# Substitutions in a minibinder against a RelE/ParE family toxin

The target is a type II toxin-antitoxin system RelE/ParE family toxin from Cyanophyceae: MGNYSFSAPARQDLRQIKNYMAQFSLSAASRFLDAFEEKCRLLADFPEMGRSREELAPSLRSLPVDKYVIFYRQIENGIQVERVLSGYRDLDEVFSEDEEN

The starting design is a 94-residue minibinder: RLDIKEILKSALEAVGVDVDYLDEFYEENPNLEDEIREAKEDLYEEFELEYMAAYMLFSELMSFLRAKGMSKKTLKKLVKAFSKIRREIERAGQ

This is the structural model for those sequences.
């Protein structure tokens, strides 16, 4: 049994996504969160399932969910979700300013 | 241009999982691959278009097999088989 946790930026990402979706449909926001949780549980048990993203940051992996992408790292007994971003974002800006220095 | 079904089939064969599960998966999810491929341009700038669809479909297959009661040990082997096949394809320069 693997665990998953969220970085502070990832929690903020999720709140923003939930609030955005809820403005248009509470049921759509709920379905997204359910799907998102299911993928997090899956990744916690199978952390190597996502694509390696070493070009963005050390040990980073990603897995798409709906229109968003889970960025995460494997930890001793699961994963930590580092960001949850739309596929339209410039990832070099997000990760190079935050982590690589 | 990836034949995702063949990639998934090869991964299942490598770990000894009955490939009839793959046929059942596609029968229960007949539009899923097309829907994923139609959405791939929304993710273009952050993933290579061909590989986004493979990862999404594989994650759905993993959820499907887990719901069928497949053991965690077998699913871990499947993840490794999928990753190996994918890396071989990427190395081939496509």
């Amino acid at each position: 049994m693997g665990n998953y946790s969220f970085s502070a930026p990832a929690r903020q990402d999720l709140r923003q996504i939930k609030n955005y979706m809820a403005q248009f449909s509470l049921s759509a926001a709920s379905r997204f969160l359910d799907a998102f949780e299911e993928k997090c549980r899956l990744l916690a048990d199978f952390p190597e399932m996502g694509r390696s993203r070493e070009e963005l940051a050390p040990s980073l992996r990603s897995l798409p969910v709906d229109k968003y992408v889970i960025f995460y790292r494997q930890i001793e007994n699961g994963i930590q979700v580092e960001r949850v971003l739309s596929g339209y974002r410039d990832l070099d800006e997000v990760f190079s300013e935050d982590e690589e220095n | 241009r990836l034949d995702i079904k063949e990639i998934l089939k090869s991964a299942l064969e490598a770990v000894g999982v009955d490939v009839d599960y793959l046929d059942e998966f596609y029968e229960e999810n007949p539009n899923l691959e097309d829907e994923i491929r139609e959405a791939k341009e929304d993710l273009y700038e952050e993933f290579e278009l061909e590989y986004m669809a493979a990862y999404m479909l594989f994650s759905e297959l993993m959820s499907f097999l887990r719901a069928k009661g497949m053991s965690k040990k077998t699913l871990k082997k499947l993840v490794k088989a999928f990753s190996k096949i994918r890396r071989e394809i990427e190395r081939a320069g496509q």

The target site combines a nonpolar surface, including L42, F46, M49 and P64, with charged residues such as K39, D45, R51 and D66. Binder helix 4 covers much of it, while helix 5 rests against target F46. All structures and effects on binding described here are computed rather than measured, and may be mistaken.

## Step 1: E90D

Binder E90, in helix 5, has no stable target contact in the starting design. Shortening it to aspartate is predicted to be neutral. D90 also lacks a partner, and although binder M56 gains contact with target V65, the start remains the running best.

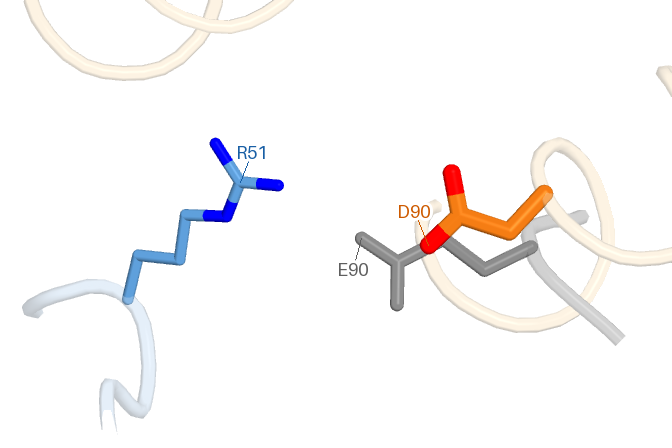
E90D near target R51, with the old side chain gray, the new one orange and target residues blue. Here and below, any dashes link polar atoms that lie close in one sampled model; the description keeps to bonds found in a majority of the models.

## Step 2: S63L

Binder S63, in helix 4, only grazes target E38, K39 and L42. The leucine variant scores above the start and becomes the running best. L63 packs against all three, probably because its larger nonpolar side chain reaches both L42 and the hydrocarbon portions of the charged residues.

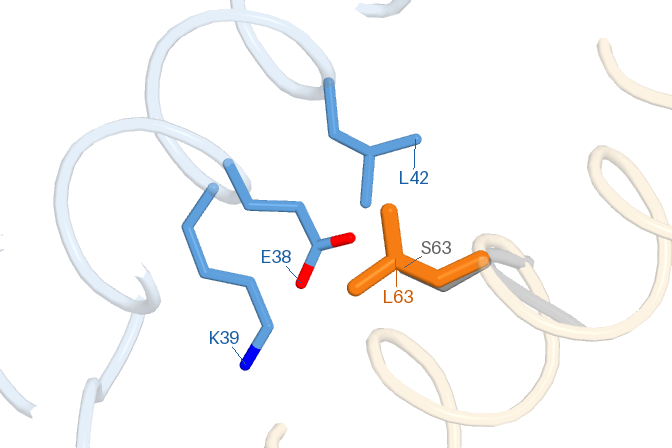
S63L with target E38, K39 and L42.

## Step 3: F58I

Binder F58, in helix 4, rests on target M49. With isoleucine here, the design scores level with the running best and is set aside. I58 keeps the contact, suggesting that an aromatic ring is unnecessary. Elsewhere, binder L43 meets target Y88.

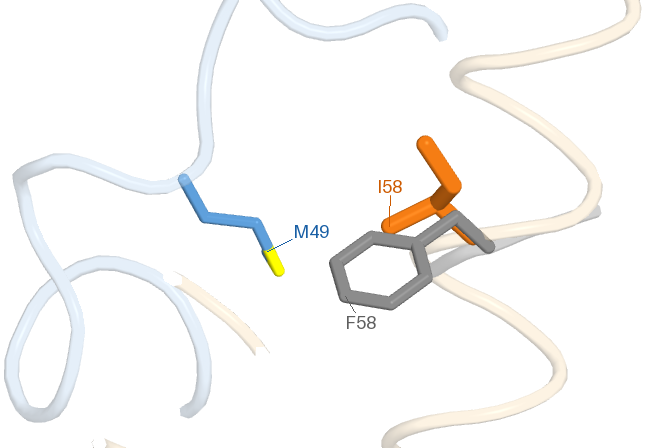
F58I with target M49.

## Step 4: E48Q

Binder E48, in helix 4, forms a salt bridge with target R51 and lies against target Y88. The glutamine variant is a poorer predicted binder and is dropped. Q48 retains only a hydrogen bond to R51. Binder K40 also loses its hydrogen bond to the target D66 backbone, and binder Y51 its packing against R51. Together, these losses may explain the decline.

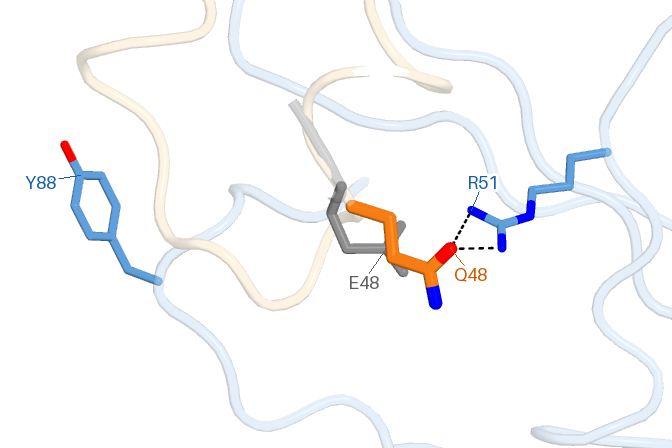
E48Q with target R51 and Y88.

## Step 5: M56K and F58V

In helix 4, binder M56 contacts target P64, and binder F58 contacts target M49. Substituting lysine and valine is predicted to be deleterious, so neither is kept. Both new side chains scarcely reach their partners. Binder M62 also loses target M49, and binder K40 its bond to the target D66 backbone. Looser packing is a plausible cause, but either substitution could be responsible.

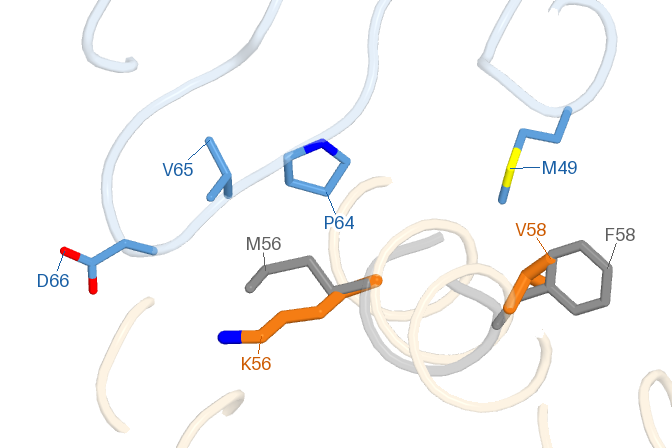
M56K and F58V with target M49, P64, V65 and D66.

## Step 6: E45D and E48F

Binder E45 lies in a loop without a lasting target contact, whereas binder E48 engages target R51 and Y88. The double substitution scores about the same as the running best, which stands. Binder D45 remains unengaged, while F48 packs against R51. Binder L43 gains Y88, and binder Y51 loses R51. An aromatic ring against arginine may compensate for the missing salt bridge in a way glutamine cannot.

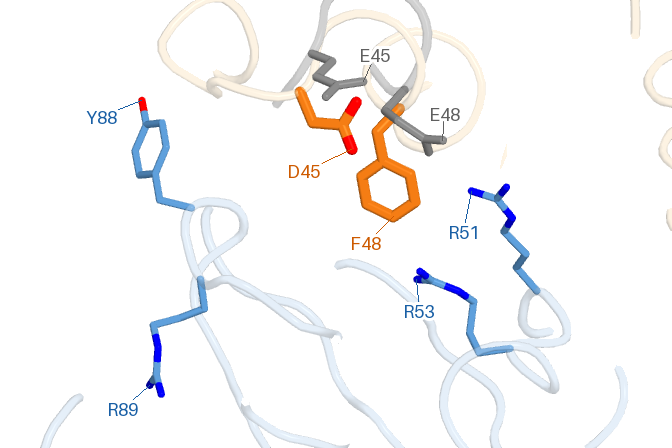
E45D and E48F with target R51, R53, Y88 and R89.

## Step 7: E90Q

In the running best, unlike the start, binder E90 forms a salt bridge with target R51. Glutamine is predicted to be neutral and is not retained. Q90 has no stable partner, and binder Y51 loses its packing against R51. The contacts do not explain why these losses cost so little.

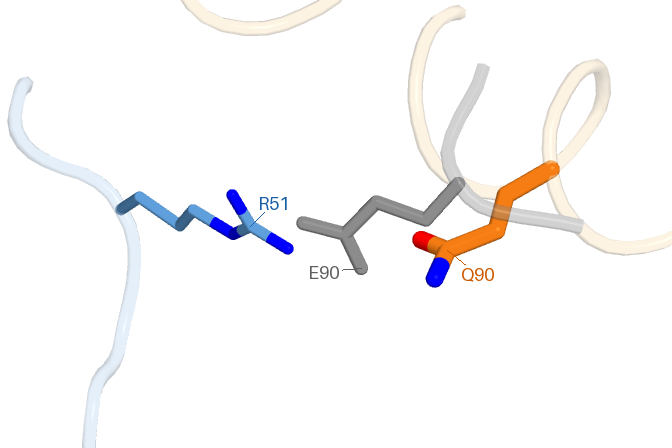
E90Q with target R51.

## Step 8: M56E

Binder M56 lies against target P64. The glutamate variant scores far above the running best and replaces it. E56 packs against target P64 and V65 and hydrogen-bonds to the D66 backbone. Binder K40 and L43 gain packing against target P64 and Y88 respectively, while binder Y51 loses it against target R51. The carboxylate probably accepts a bond from a backbone NH, anchoring this edge of the interface more firmly than methionine can.

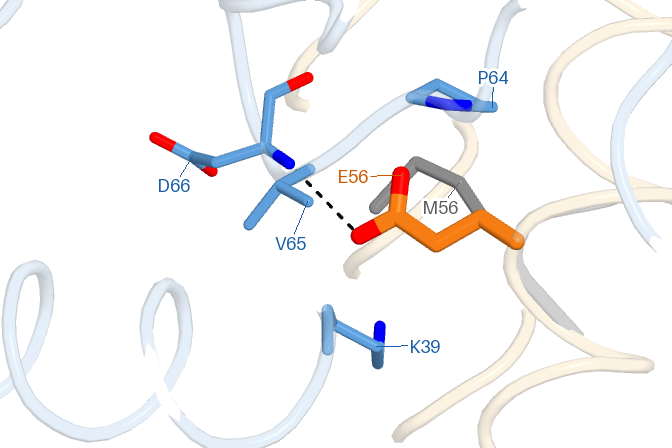
M56E with target K39, P64, V65 and D66.

## Step 9: K76F

Binder K76, in helix 5, leans on target F46. Phenylalanine makes no appreciable predicted difference, so lysine stays. F76 touches the same ring, suggesting that the hydrocarbon stem of lysine already supplies the useful packing.

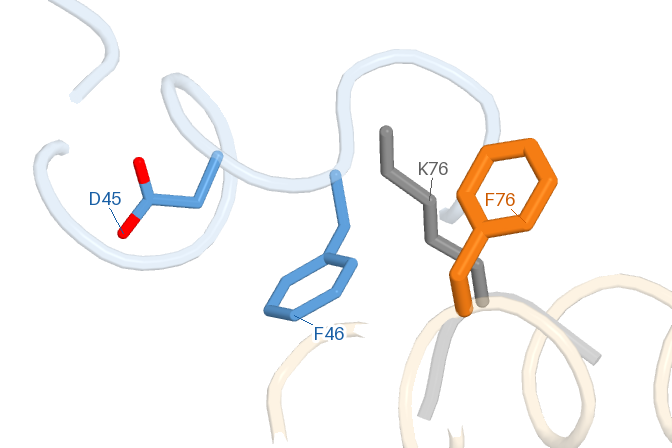
K76F with target D45 and F46.

## Step 10: K40Y and K80L

Binder K40, in helix 3, contacts target P64 and hydrogen-bonds to the D66 backbone. Binder K80, in helix 5, just brushes target E48. The double variant scores below the running best and is discarded. Y40 preserves both interactions and adds packing against D66, while L80 has no stable contact. These contacts leave the decline unexplained, although removing positive charges near acidic target residues may contribute.

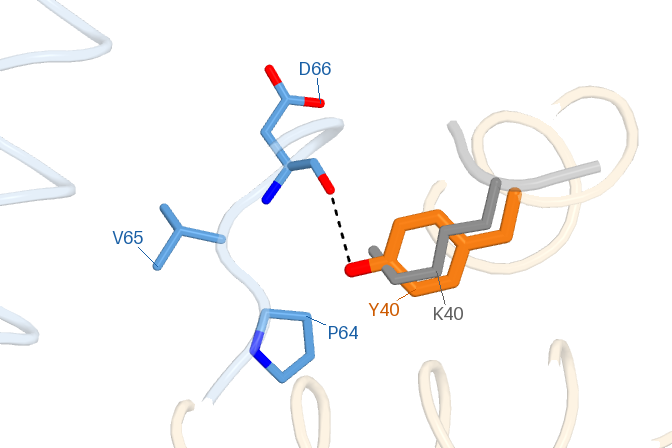
K40Y with target P64, V65 and D66.

## Step 11: Y51V and R86M

Binder Y51, in helix 4, now only skims target R51, and binder R86, in helix 5, has no regular target partner. Substituting valine and methionine gives a better predicted binder, and both are carried forward. V51 packs against R51, M86 remains unengaged, and the intermittent salt bridge from binder E90 to R51 returns. The smaller valine may let the arginine settle, but its effect cannot be separated from that of R86M.

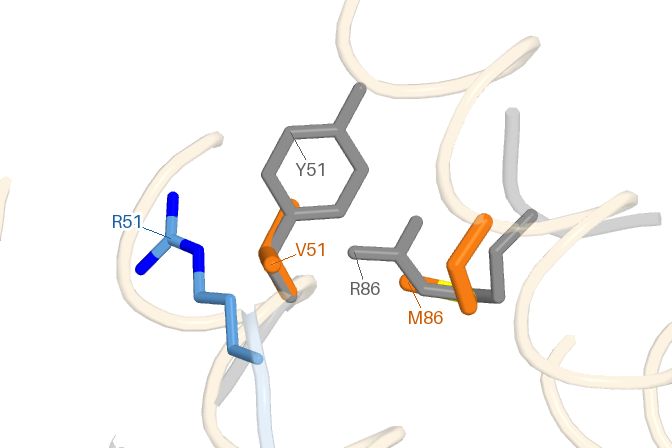
Y51V and R86M with target R51.

## Step 12: A39R and L43M

Binder A39, in helix 3, touches target D66 and hydrogen-bonds through its backbone to target K67. Binder loop residue L43 contacts target K67, G87 and Y88. The pair of substitutions is predicted to be neutral and is not adopted. R39 adds a salt bridge to D66 but lacks the backbone bond, possibly an even trade. M43 keeps leucine's partners, and binder D42 gains contact with Y88.

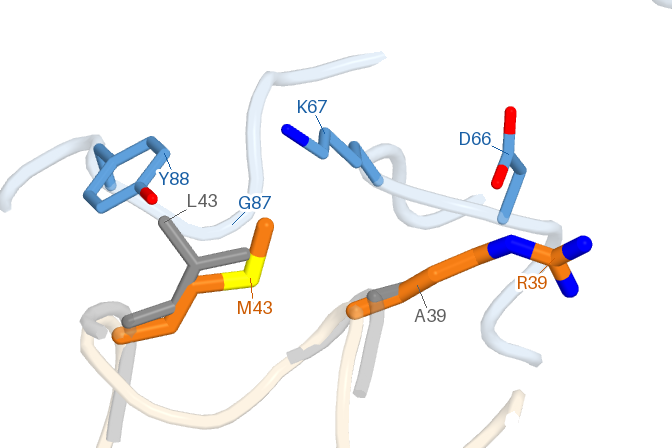
A39R and L43M with target D66, K67, G87 and Y88.

## Step 13: A39K

Binder A39, beside target D66 and K67, now changes alone to lysine. The variant scores on a par with the running best, so alanine remains. Like arginine, the lysine pairs with D66 while the backbone bond to K67 disappears, which supports the idea of offsetting effects.

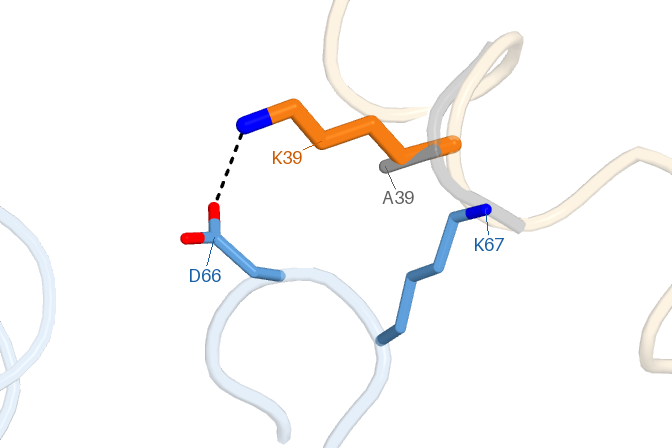
A39K with target D66 and K67.

## Step 14: F58W

Binder F58, resting on target M49, is enlarged to tryptophan. The predicted effect is neutral, and the running best is unchanged. W58 keeps the packing and hydrogen-bonds to the M49 backbone. That gain may be cancelled as binder S59 loses contact with M49 and binder A39 with target D66.

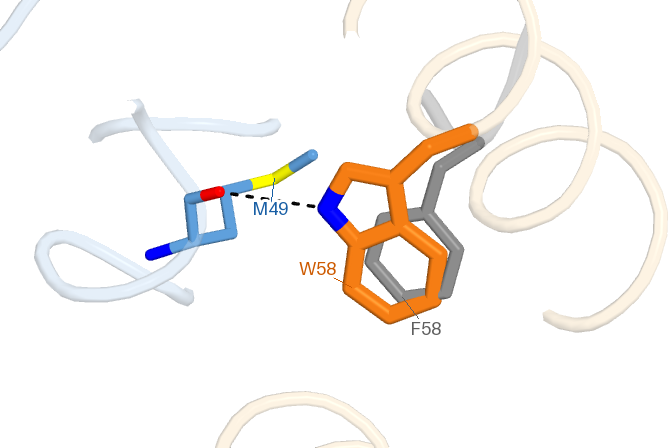
F58W with target M49.

## Step 15: R66K

Binder R66, in helix 4, forms a salt bridge with target D45. Lysine scores about equally and is not carried forward. K66 makes the same bridge, so either positive side chain appears adequate.

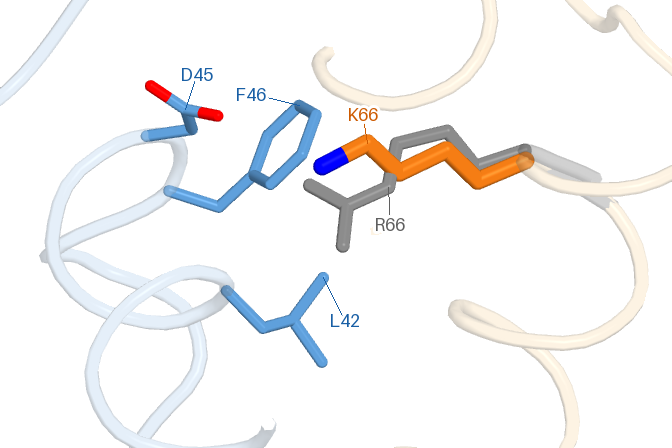
R66K with target L42, D45 and F46.

## Step 16: E41I and M52E

Binder E41, in helix 3, has no persistent target contact, while binder M52, in helix 4, sits against target P64 and V69. Together the substitutions are predicted to be neutral, and neither is kept. I41 stays unengaged, E52 forms a salt bridge with target R51, and binder Y44 loses target G87. The new charge pair may make up for the lost methionine packing.

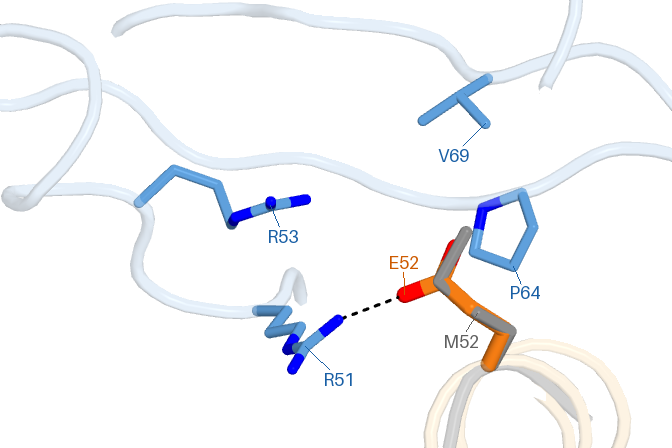
M52E with target R51, R53, P64 and V69.

## Step 17: Y55N

Binder Y55, in helix 4, spans target G50, R51 and P64. The asparagine variant is a comparable predicted binder, so tyrosine stays. N55 reaches only P64, and the contacts offer no explanation for this tolerance.

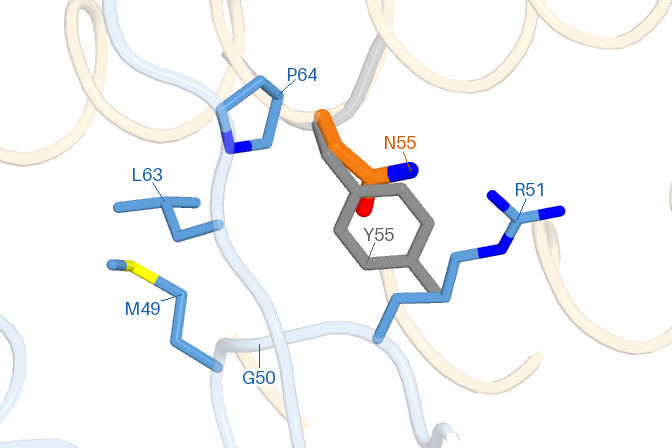
Y55N with target M49, G50, R51, L63 and P64.

## Step 18: I4L and K5R

Binder I4 and K5, in helix 1, make no sustained contact with the target. Leucine and arginine score level with the running best and are left out. Neither engages the target, consistent with conservative substitutions away from the interface having little effect.

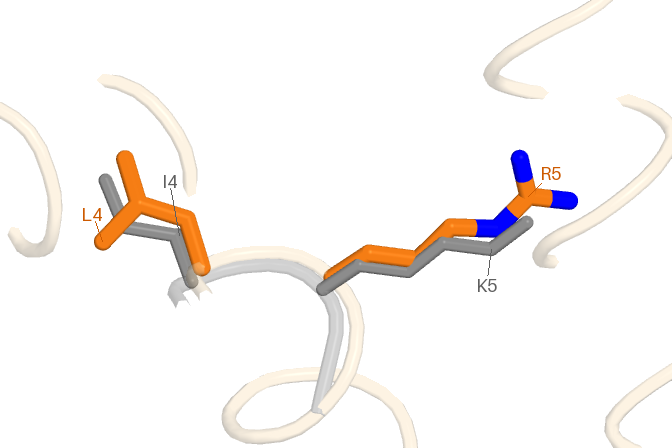
I4L and K5R, with no target residue close enough to be drawn.

## The final design and what the target wants

The overall best carries Y51V, M56E, S63L and R86M and is a far better predicted binder than the start, with a confidently modelled interface.

Its sequence is: RLDIKEILKSALEAVGVDVDYLDEFYEENPNLEDEIREAKEDLYEEFELEVMAAYELFSELMLFLRAKGMSKKTLKKLVKAFSKIMREIERAGQ

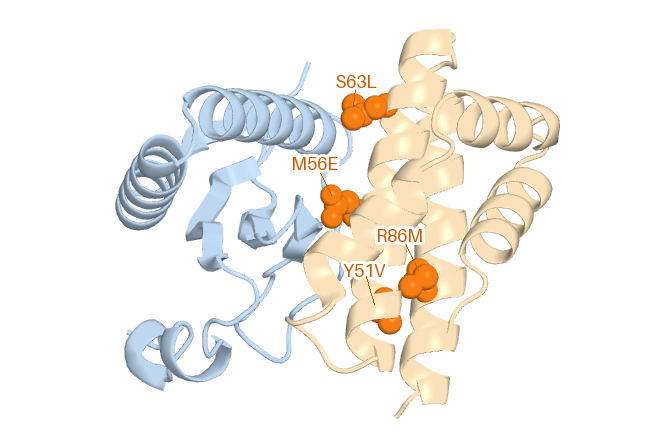
The final complex, with the target pale blue, the binder pale orange and side chains that differ from the start as orange spheres.

The predictions favor an interface built on binder helix 4, above all with glutamate at 56 to bond to the target D66 backbone, and with leucine at 63 to cover target E38, K39 and L42. They also favor valine at binder position 51, beside target R51, though it is tested only together with methionine at 86.

In the model, nonpolar binder residues 58, 62, 75 and 79 cover the patch around target F46 and M49, with phenylalanine, isoleucine or tryptophan all acceptable at 58. Binder E60 pairs with target K39, while binder K72 and either arginine or lysine at 66 pair with target D45. Facing target R51, binder position 48 suits glutamate and appears to tolerate phenylalanine.

The predictions argue against E48Q, against M56K combined with F58V, and against K40Y combined with K80L. They also give no advantage to a new salt bridge or hydrogen bond at binder positions 39, 52 or 58, where each comes at the expense of existing contacts.